The target is the glutaredoxin-like protein DUF836 from Actinomycetes: MRTVKLTLIGKPGCHLCDDAREVIAGVRADAASRGVSTELEELDILQDPALARKYAEHIPVVQIGGKQHAIWRVDAVRLTAAIDKAARGGIFSQFVKDSPS

The starting design is a minibinder of 94 residues: SIERILRRIRDYAERILRNEAGKLSSEAFRERVLERIQKEFERIYELQSDEDDEDLRKVFRAMRSVMEARSGEEFKRQFERFLEVVKRYLESLQ

In silico complex, binder last:
């Protein structure tokens, strides 16, 4: 029930963005197999000059729940951990040991 | 601070080029270098102000070119250029 919103900011023709998309797809499939729901929104800086001004040197940009997660390259292990943390609903959950409960 | 992070990156890049340049032919080694520097740039990204800083954007752009390199030779060329951009940025802060 805890759907994690992901945002990928990039552009067509960007191979770093393509690599990031592939990593994100794999992580999302793994999360789904564990019952962790995600939604992915993709933004194209070529469609919005304000996005281009803000993000052109940083793409691909990955955000989780609107919070900055990574620029340029996405690590599957780090992304998985961040999604799982976000699914638990807060930064104060850092010491939850009884997750089955 | 951004300046402290960039000084750390400069020192690391100088050590790589001085002492380990031959290893840049290895994709695994290049990936390790990129991972380490990317973590530093993520911290810089979080610290930068809302104001547009053209000199800092040049630093980000130079590093992005290193990330895009597809061969060890291109990587080394872009990495050397990146180091010069960082040095000029740091000198401008004096």
């Amino acid at each position: 029930m805890r759907t994690v919103k992901l945002t990928l900011i990039g552009k067509p023709g960007c191979h770093l963005c393509d690599d990031a998309r592939e990593v994100i797809a794999g992580v999302r499939a793994d999360a789904a197999s564990r019952g962790v729901s995600t939604e992915l929104e993709e933004l194209d800086i070529l469609q919005d000059p304000a996005l281009a001004r803000k993000y052109a040197e940083h793409i691909p940009v990955v955000q989780i729940g609107g919070k900055q997660h990574a620029i340029w390259r996405v690590d599957a292990v780090r992304l998985t951990a961040a999604i799982d943390k976000a699914a638990r609903g807060g930064i104060f959950s850092q010491f939850v040991k009884d997750s089955p409960s | 601070s951004i300046e402290r992070i960039l000084r750390r990156i400069r020192d690391y890049a100088e050590r790589i080029l001085r002492n380990e340049a031959g290893k840049l032919s290895s994709e695994a080694f290049r990936e390790r270098v990129l991972e380490r520097i990317q973590k530093e740039f993520e911290r810089i990204y979080e610290l930068q102000s809302d104001e547009d800083d053209e000199d800092l954007r040049k630093v980000f752009r130079a590093m992005r070119s290193v990330m895009e390199a597809r061969s060890g030779e291109e990587f080394k060329r872009q990495f050397e250029r990146f180091l010069e951009v960082v040095k000029r940025y740091l000198e401008s802060l004096q």

The site on the target includes helical residues H15, L16, E57, H58 and R78, a strand from Q68 to I71, and loop residues I59, W72 and R73. The binder meets it with its second helix (including positions 31 to 46) and its third (including 60 to 68). All structures and binding outcomes here come from computation, and none is measured. Each step mutates the parent, the best design so far, and only an improvement replaces it.

We begin with Q38R and M67I. With these in place, the target is predicted to be engaged about as well as by the parent. Binder Q38 hydrogen-bonds to the backbone of target I71 and R73. Arginine gives this up, lying against W72 with its charge near the like-charged R78. I67 keeps methionine's contact with target W72 and trades R73 for L16.

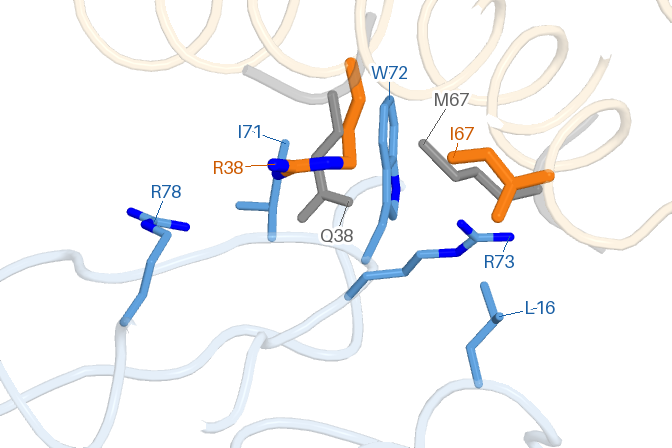
Q38R and M67I near target L16, I71, W72, R73 and R78, with old side chains gray, new ones orange and target residues blue. Each close-up shows one of several predicted models, with close polar atoms joined by dashes; some don't hold up in repeat predictions, and the text doesn't count them.

After E42D and R70T, predicted binding remains comparable. The shorter acid at binder position 42 still forms the salt bridge to target R78. Binder R70, in a loop, only grazes target H15, so threonine has little to lose.

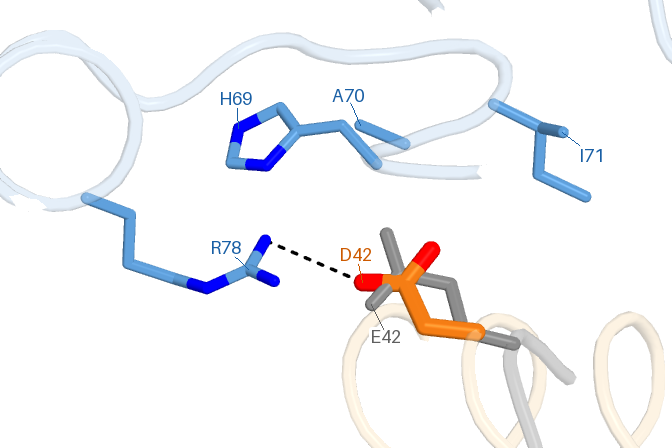
E42D beside target I71 and R78.

If F60V and R64V are introduced, the target is expected to find the binder a far looser partner. Binder F60 rests against target H58, I71 and W72, and valine drops I71 while picking up E57. Binder R64 lies along target E57 and W72 and hydrogen-bonds to the I59 backbone. Valine cannot donate that bond and keeps only W72. Either mutation could be responsible.

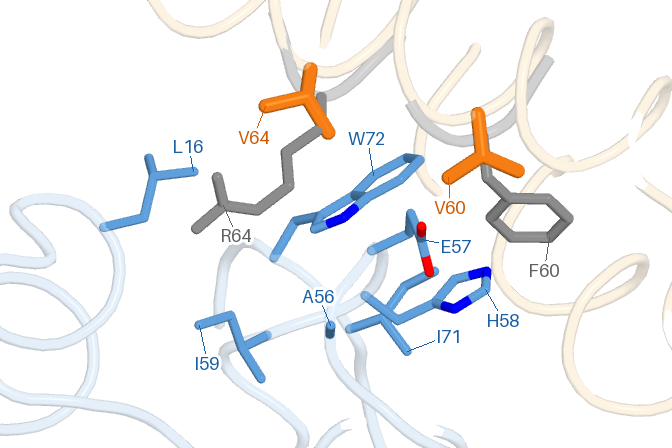
F60V and R64V among target E57, H58, I59, I71 and W72.

K39R with E68M makes the modelled binder stickier, and this becomes the parent. Binder E68 touches target L16, whereas methionine covers both L16 and H15 and makes a backbone hydrogen bond to H15. A nonpolar chain plausibly suits a leucine neighbor better than an acid does. R39 comes near the like-charged target R78, no obvious benefit, though the two mutations are not separated.

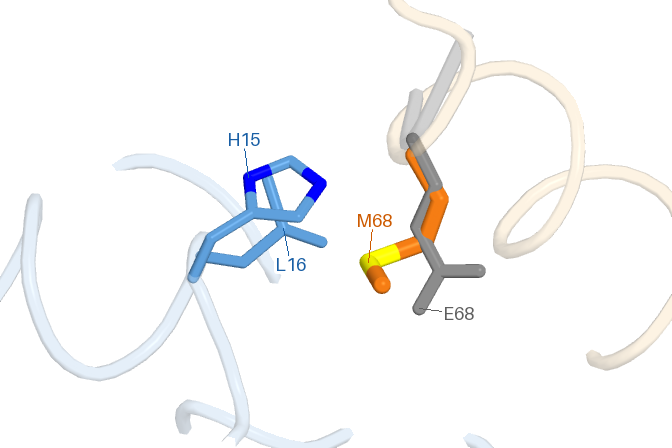
E68M beside target H15 and L16.

The predicted outcome of E31Q and L34I is a large loss of binding. In this parent, binder E31 and L34 only brush target R73. Glutamine adds a hydrogen bond to it and isoleucine still brushes it, while binder M68 loses its bond to H15. These contacts hardly explain the size of the loss. Isoleucine, branched close to the backbone, might disturb the helix.

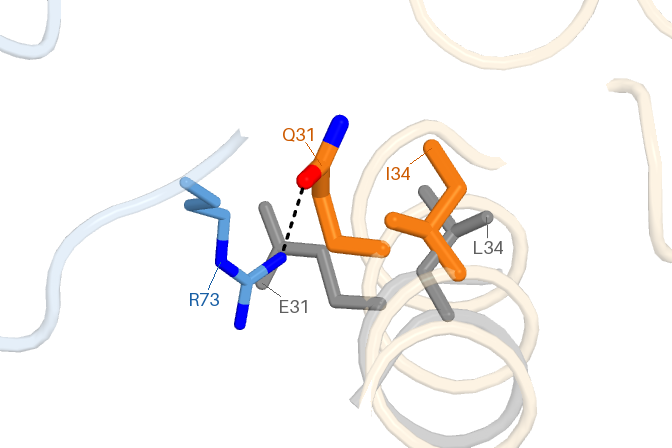
E31Q and L34I near target R73.

The variant carrying L34I and R64K is computed to associate far less readily than the parent. I34 now leans on target R73. Lysine keeps the bond to the target I59 backbone but loses contact with E57 and W72, perhaps because it lacks arginine's broad, flat end. Binder R57 also loses a salt bridge to target E57, and contacts with H15 thin out. With L34I present again, we cannot blame lysine alone.

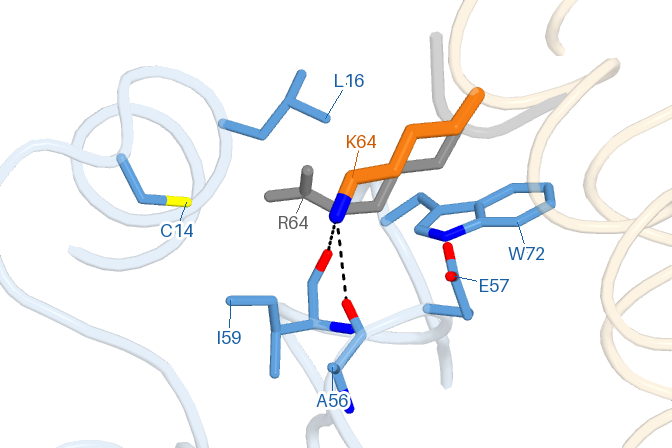
R64K among target E57, I59 and W72.

With E51R and M67F in place, the target is predicted to be engaged better, and both are carried forward. Binder position 51, in a loop, makes no lasting contact before or after. F67 keeps methionine's contacts with target W72 and R73 and extends to L16. The ring is the likelier contributor, offering a broad surface to the tryptophan and leucine.

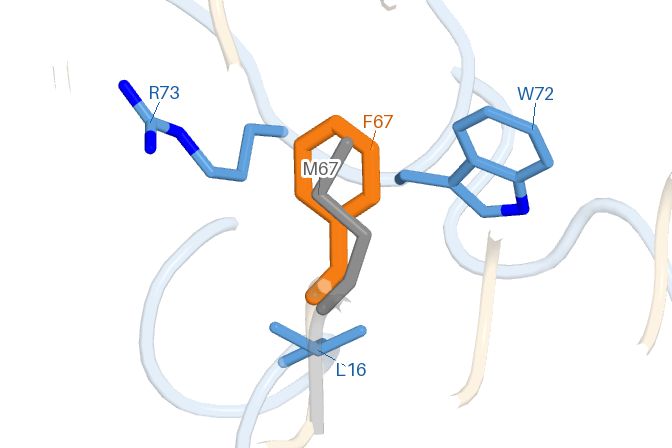
M67F against target L16, W72 and R73.

Predicted binding deteriorates after E46M and F60A. Binder position 46 stays clear of the target as either residue. Alanine at 60 retains target H58 but lets go of I71 and W72, which probably leaves their nonpolar surfaces poorly covered.

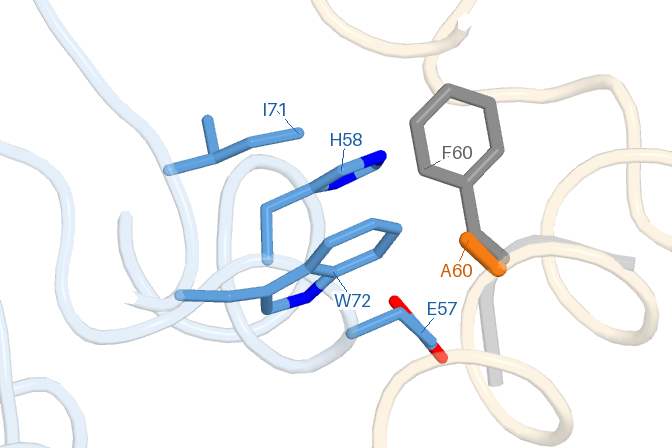
F60A near target H58, I71 and W72.

Given E46D and M68F, the binder is expected to be an essentially unchanged partner. D46 just reaches target Q68. F68 keeps target L16 but loses methionine's contact and hydrogen bond with H15, suggesting that H15 is dispensable here.

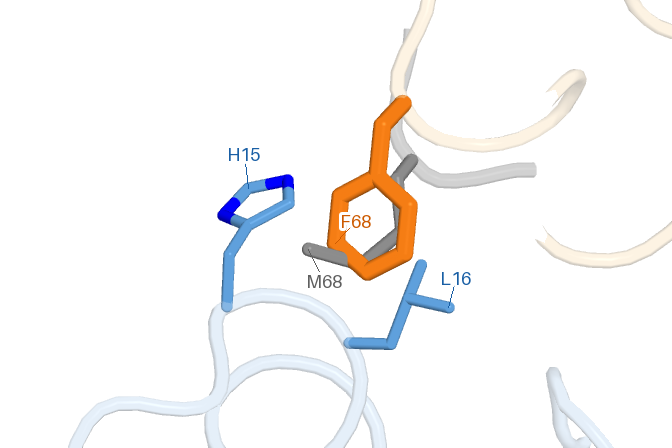
M68F beside target H15 and L16.

E46N and R70L leave the modelled binder no more or less sticky. N46 skims target Q68, and leucine takes over arginine's contact with target H15. That contact apparently needs no positive charge.

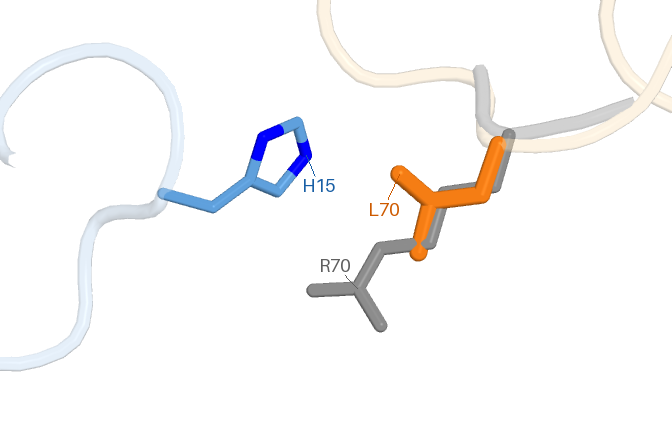
R70L beside target H15.

The predicted outcome of R51H and F60T is no real change. Binder position 51 remains out of contact. T60 holds target H58 and W72 and exchanges I71 for E57, while binder E42 moves against I71, perhaps compensating. So a ring at 60 is not essential. Valine made the same contacts there, which turns suspicion for that earlier loss toward R64V.

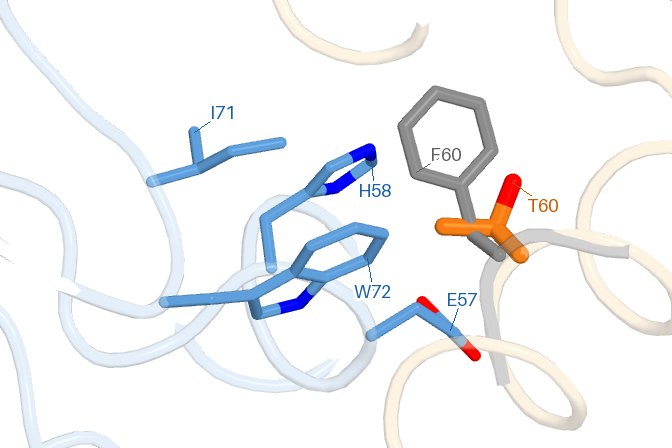
F60T among target E57, H58, I71 and W72.

The F41V and R51M variant is computed to associate less readily. M51 stays away from the target. Valine keeps binder F41's contact with target W72 and adds I71, and binder Y45 gains a hydrogen bond to H58. Added contacts do not explain a loss, but the smaller side chain may cover the tryptophan less fully or support the binder's helices less well.

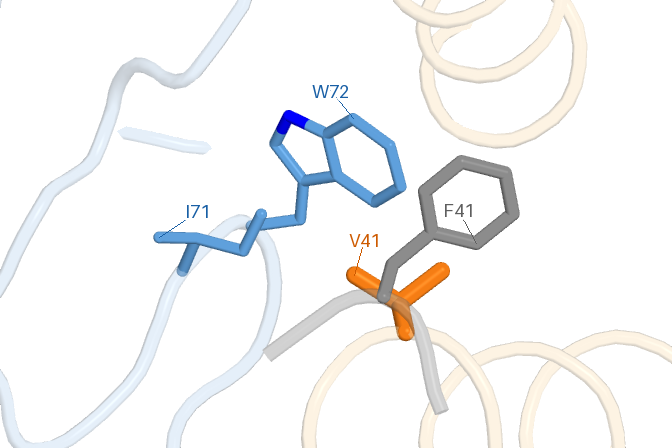
F41V beside target I71 and W72.

With Q38D and F67V in place, the target is predicted to be engaged worse. Aspartate is shorter than glutamine and lacks its hydrogen donor, and the bonds to the target I71 and R73 backbone disappear. V67 still meets target L16, W72 and R73, though with a smaller side chain. Both mutations may contribute.

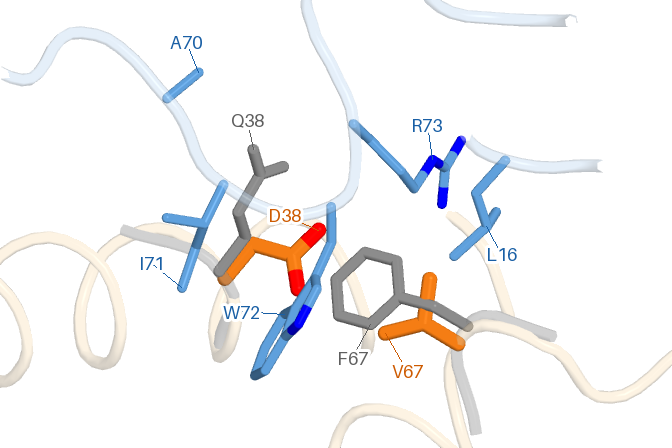
Q38D and F67V near target L16, I71, W72 and R73.

After Q38R and F60D, predicted binding deteriorates. R38 again forfeits the backbone bonds and sits near target R78. D60 hydrogen-bonds to target H58 but abandons I71 and W72, and puts an acid beside the acidic E57. Since Q38R was tolerated in an earlier pairing, F60D is the stronger suspect.

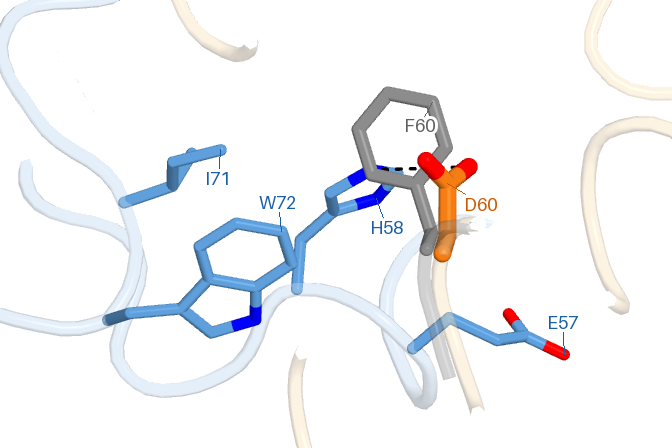
F60D among target E57, H58, I71 and W72.

With Y45L and M68E, the target is expected to find an equally good partner. Binder Y45 spans target H58, Q68 and I71, while leucine keeps only I71. Glutamate at 68 retains target L16 and the backbone bond to H15. This reversal should make us cautious about crediting methionine for the earlier gain, although Y45L could be masking a cost.

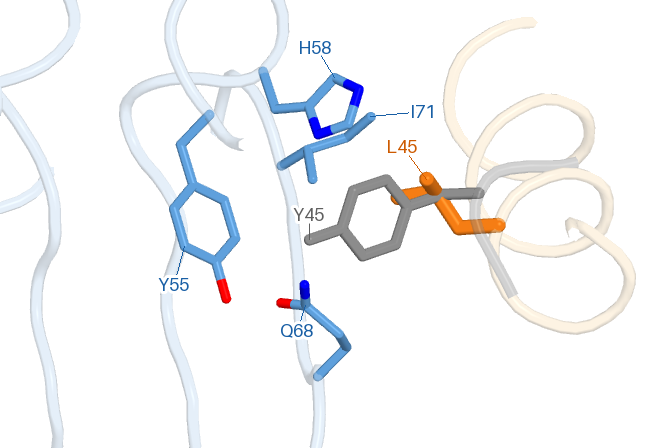
Y45L near target H58, Q68 and I71.

E31N and Y45A render the modelled binder stickier, giving a new parent. The salt bridge that binder E31 makes to target R73 becomes a hydrogen bond from asparagine. Alanine loses I71 and only grazes H58 and Q68, but its neighbors engage: binder E42 contacts target I71 and makes a backbone hydrogen bond with Q68, and binder Q48 bonds to H58. Removing the bulky tyrosine may let the helix settle closer, though N31 could share the credit.

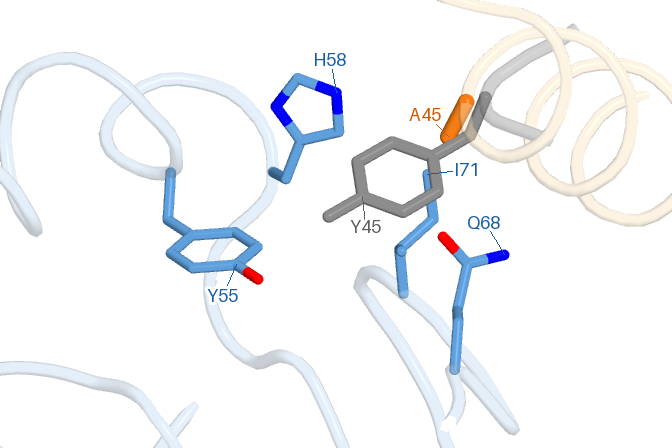
Y45A near target H58, Q68 and I71.

The predicted outcome of L34I and F67K is a large loss of binding. In the parent, binder L34 brushes target R73 and F67 covers W72 and R73. The variant yields no reliable complex, so we cannot read new contacts. A positive charge beside W72 and R73 is plausibly unwelcome, but L34I has accompanied large losses before.

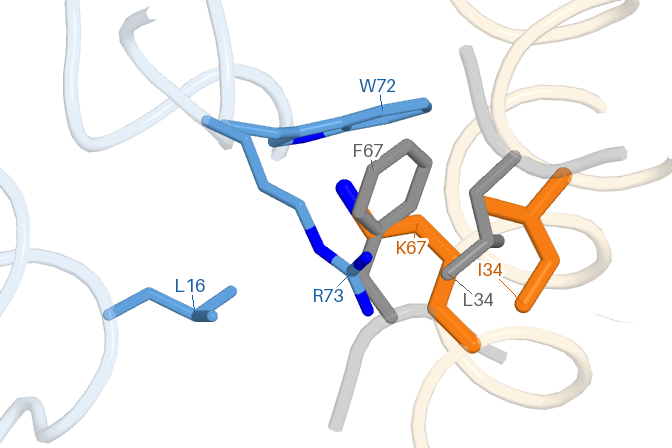
L34I and F67K with target L16, W72 and R73.

The R61A and M68Y variant is computed to associate as readily as the parent. Alanine gives up binder R61's salt bridge to target E57, which therefore seems dispensable. Tyrosine covers target H15 and L16 as methionine does.

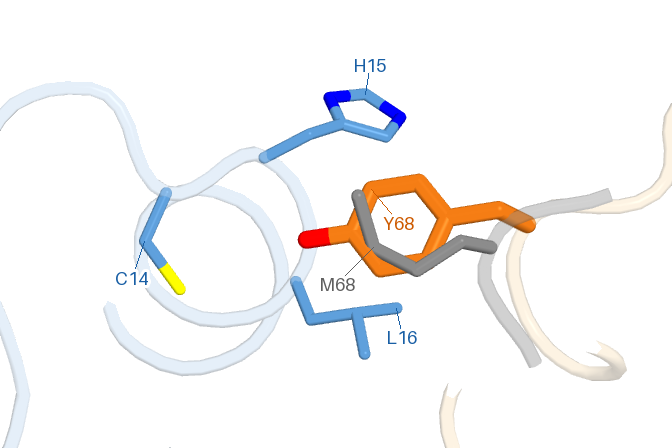
M68Y beside target H15 and L16.

With F60M and R64N in place, the target is predicted to be engaged far worse. M60 makes the contacts that the tolerated threonine made, with target E57, H58 and W72. N64 keeps W72, but no longer lies against L16 and E57, and bonds to the backbone of E57 instead of I59. Asparagine is probably too short to do arginine's job.

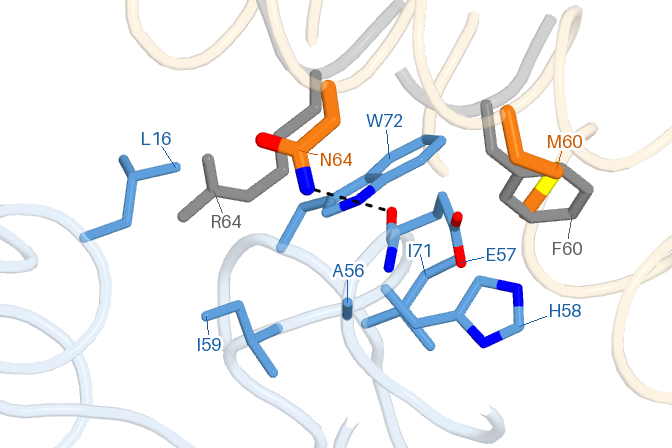
F60M and R64N among target L16, E57, H58, I59 and W72.

The best design overall carries E31N, K39R, Y45A, E51R, M67F and E68M. It is predicted to bind far better than the start, with a confidently modelled interface: SIERILRRIRDYAERILRNEAGKLSSEAFRNRVLERIQREFERIAELQSDRDDEDLRKVFRAMRSVFMARSGEEFKRQFERFLEVVKRYLESLQ

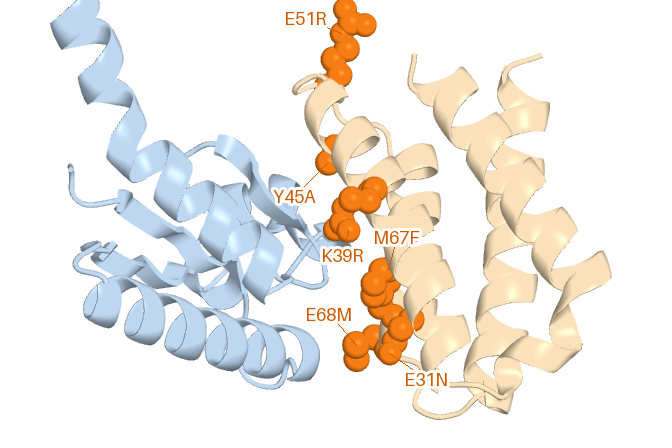
The whole final complex, with the target pale blue, the binder pale orange and side chains that differ from the start as orange spheres.

What does this target want? The predictions favor a largely nonpolar surface around target W72, supplied by binder F41, F60, M63 and F67. Phenylalanine is the best-supported choice at 41 and 67, where variants with valine, or lysine at 67, fare worse. Position 60 tolerates threonine, while variants with alanine or aspartate lose W72 and decline. The predictions also favor arginine at 64, which lies along the target while bonding to the I59 backbone. Every variant replacing it is computed to bind far worse. So is every variant with L34I, so keep leucine at 34, remembering that neither position is tested alone.

Around this center, the models favor hydrogen-bonding residues: Q38 and E42 for the target backbone near I71, N31 for R73 and Q48 for H58, together with a small side chain at 45. Avoid aspartate at 38. Position 68 accepts varied side chains that reach target L16, and positions 46, 51, 61 and 70 appear to leave the most room for change.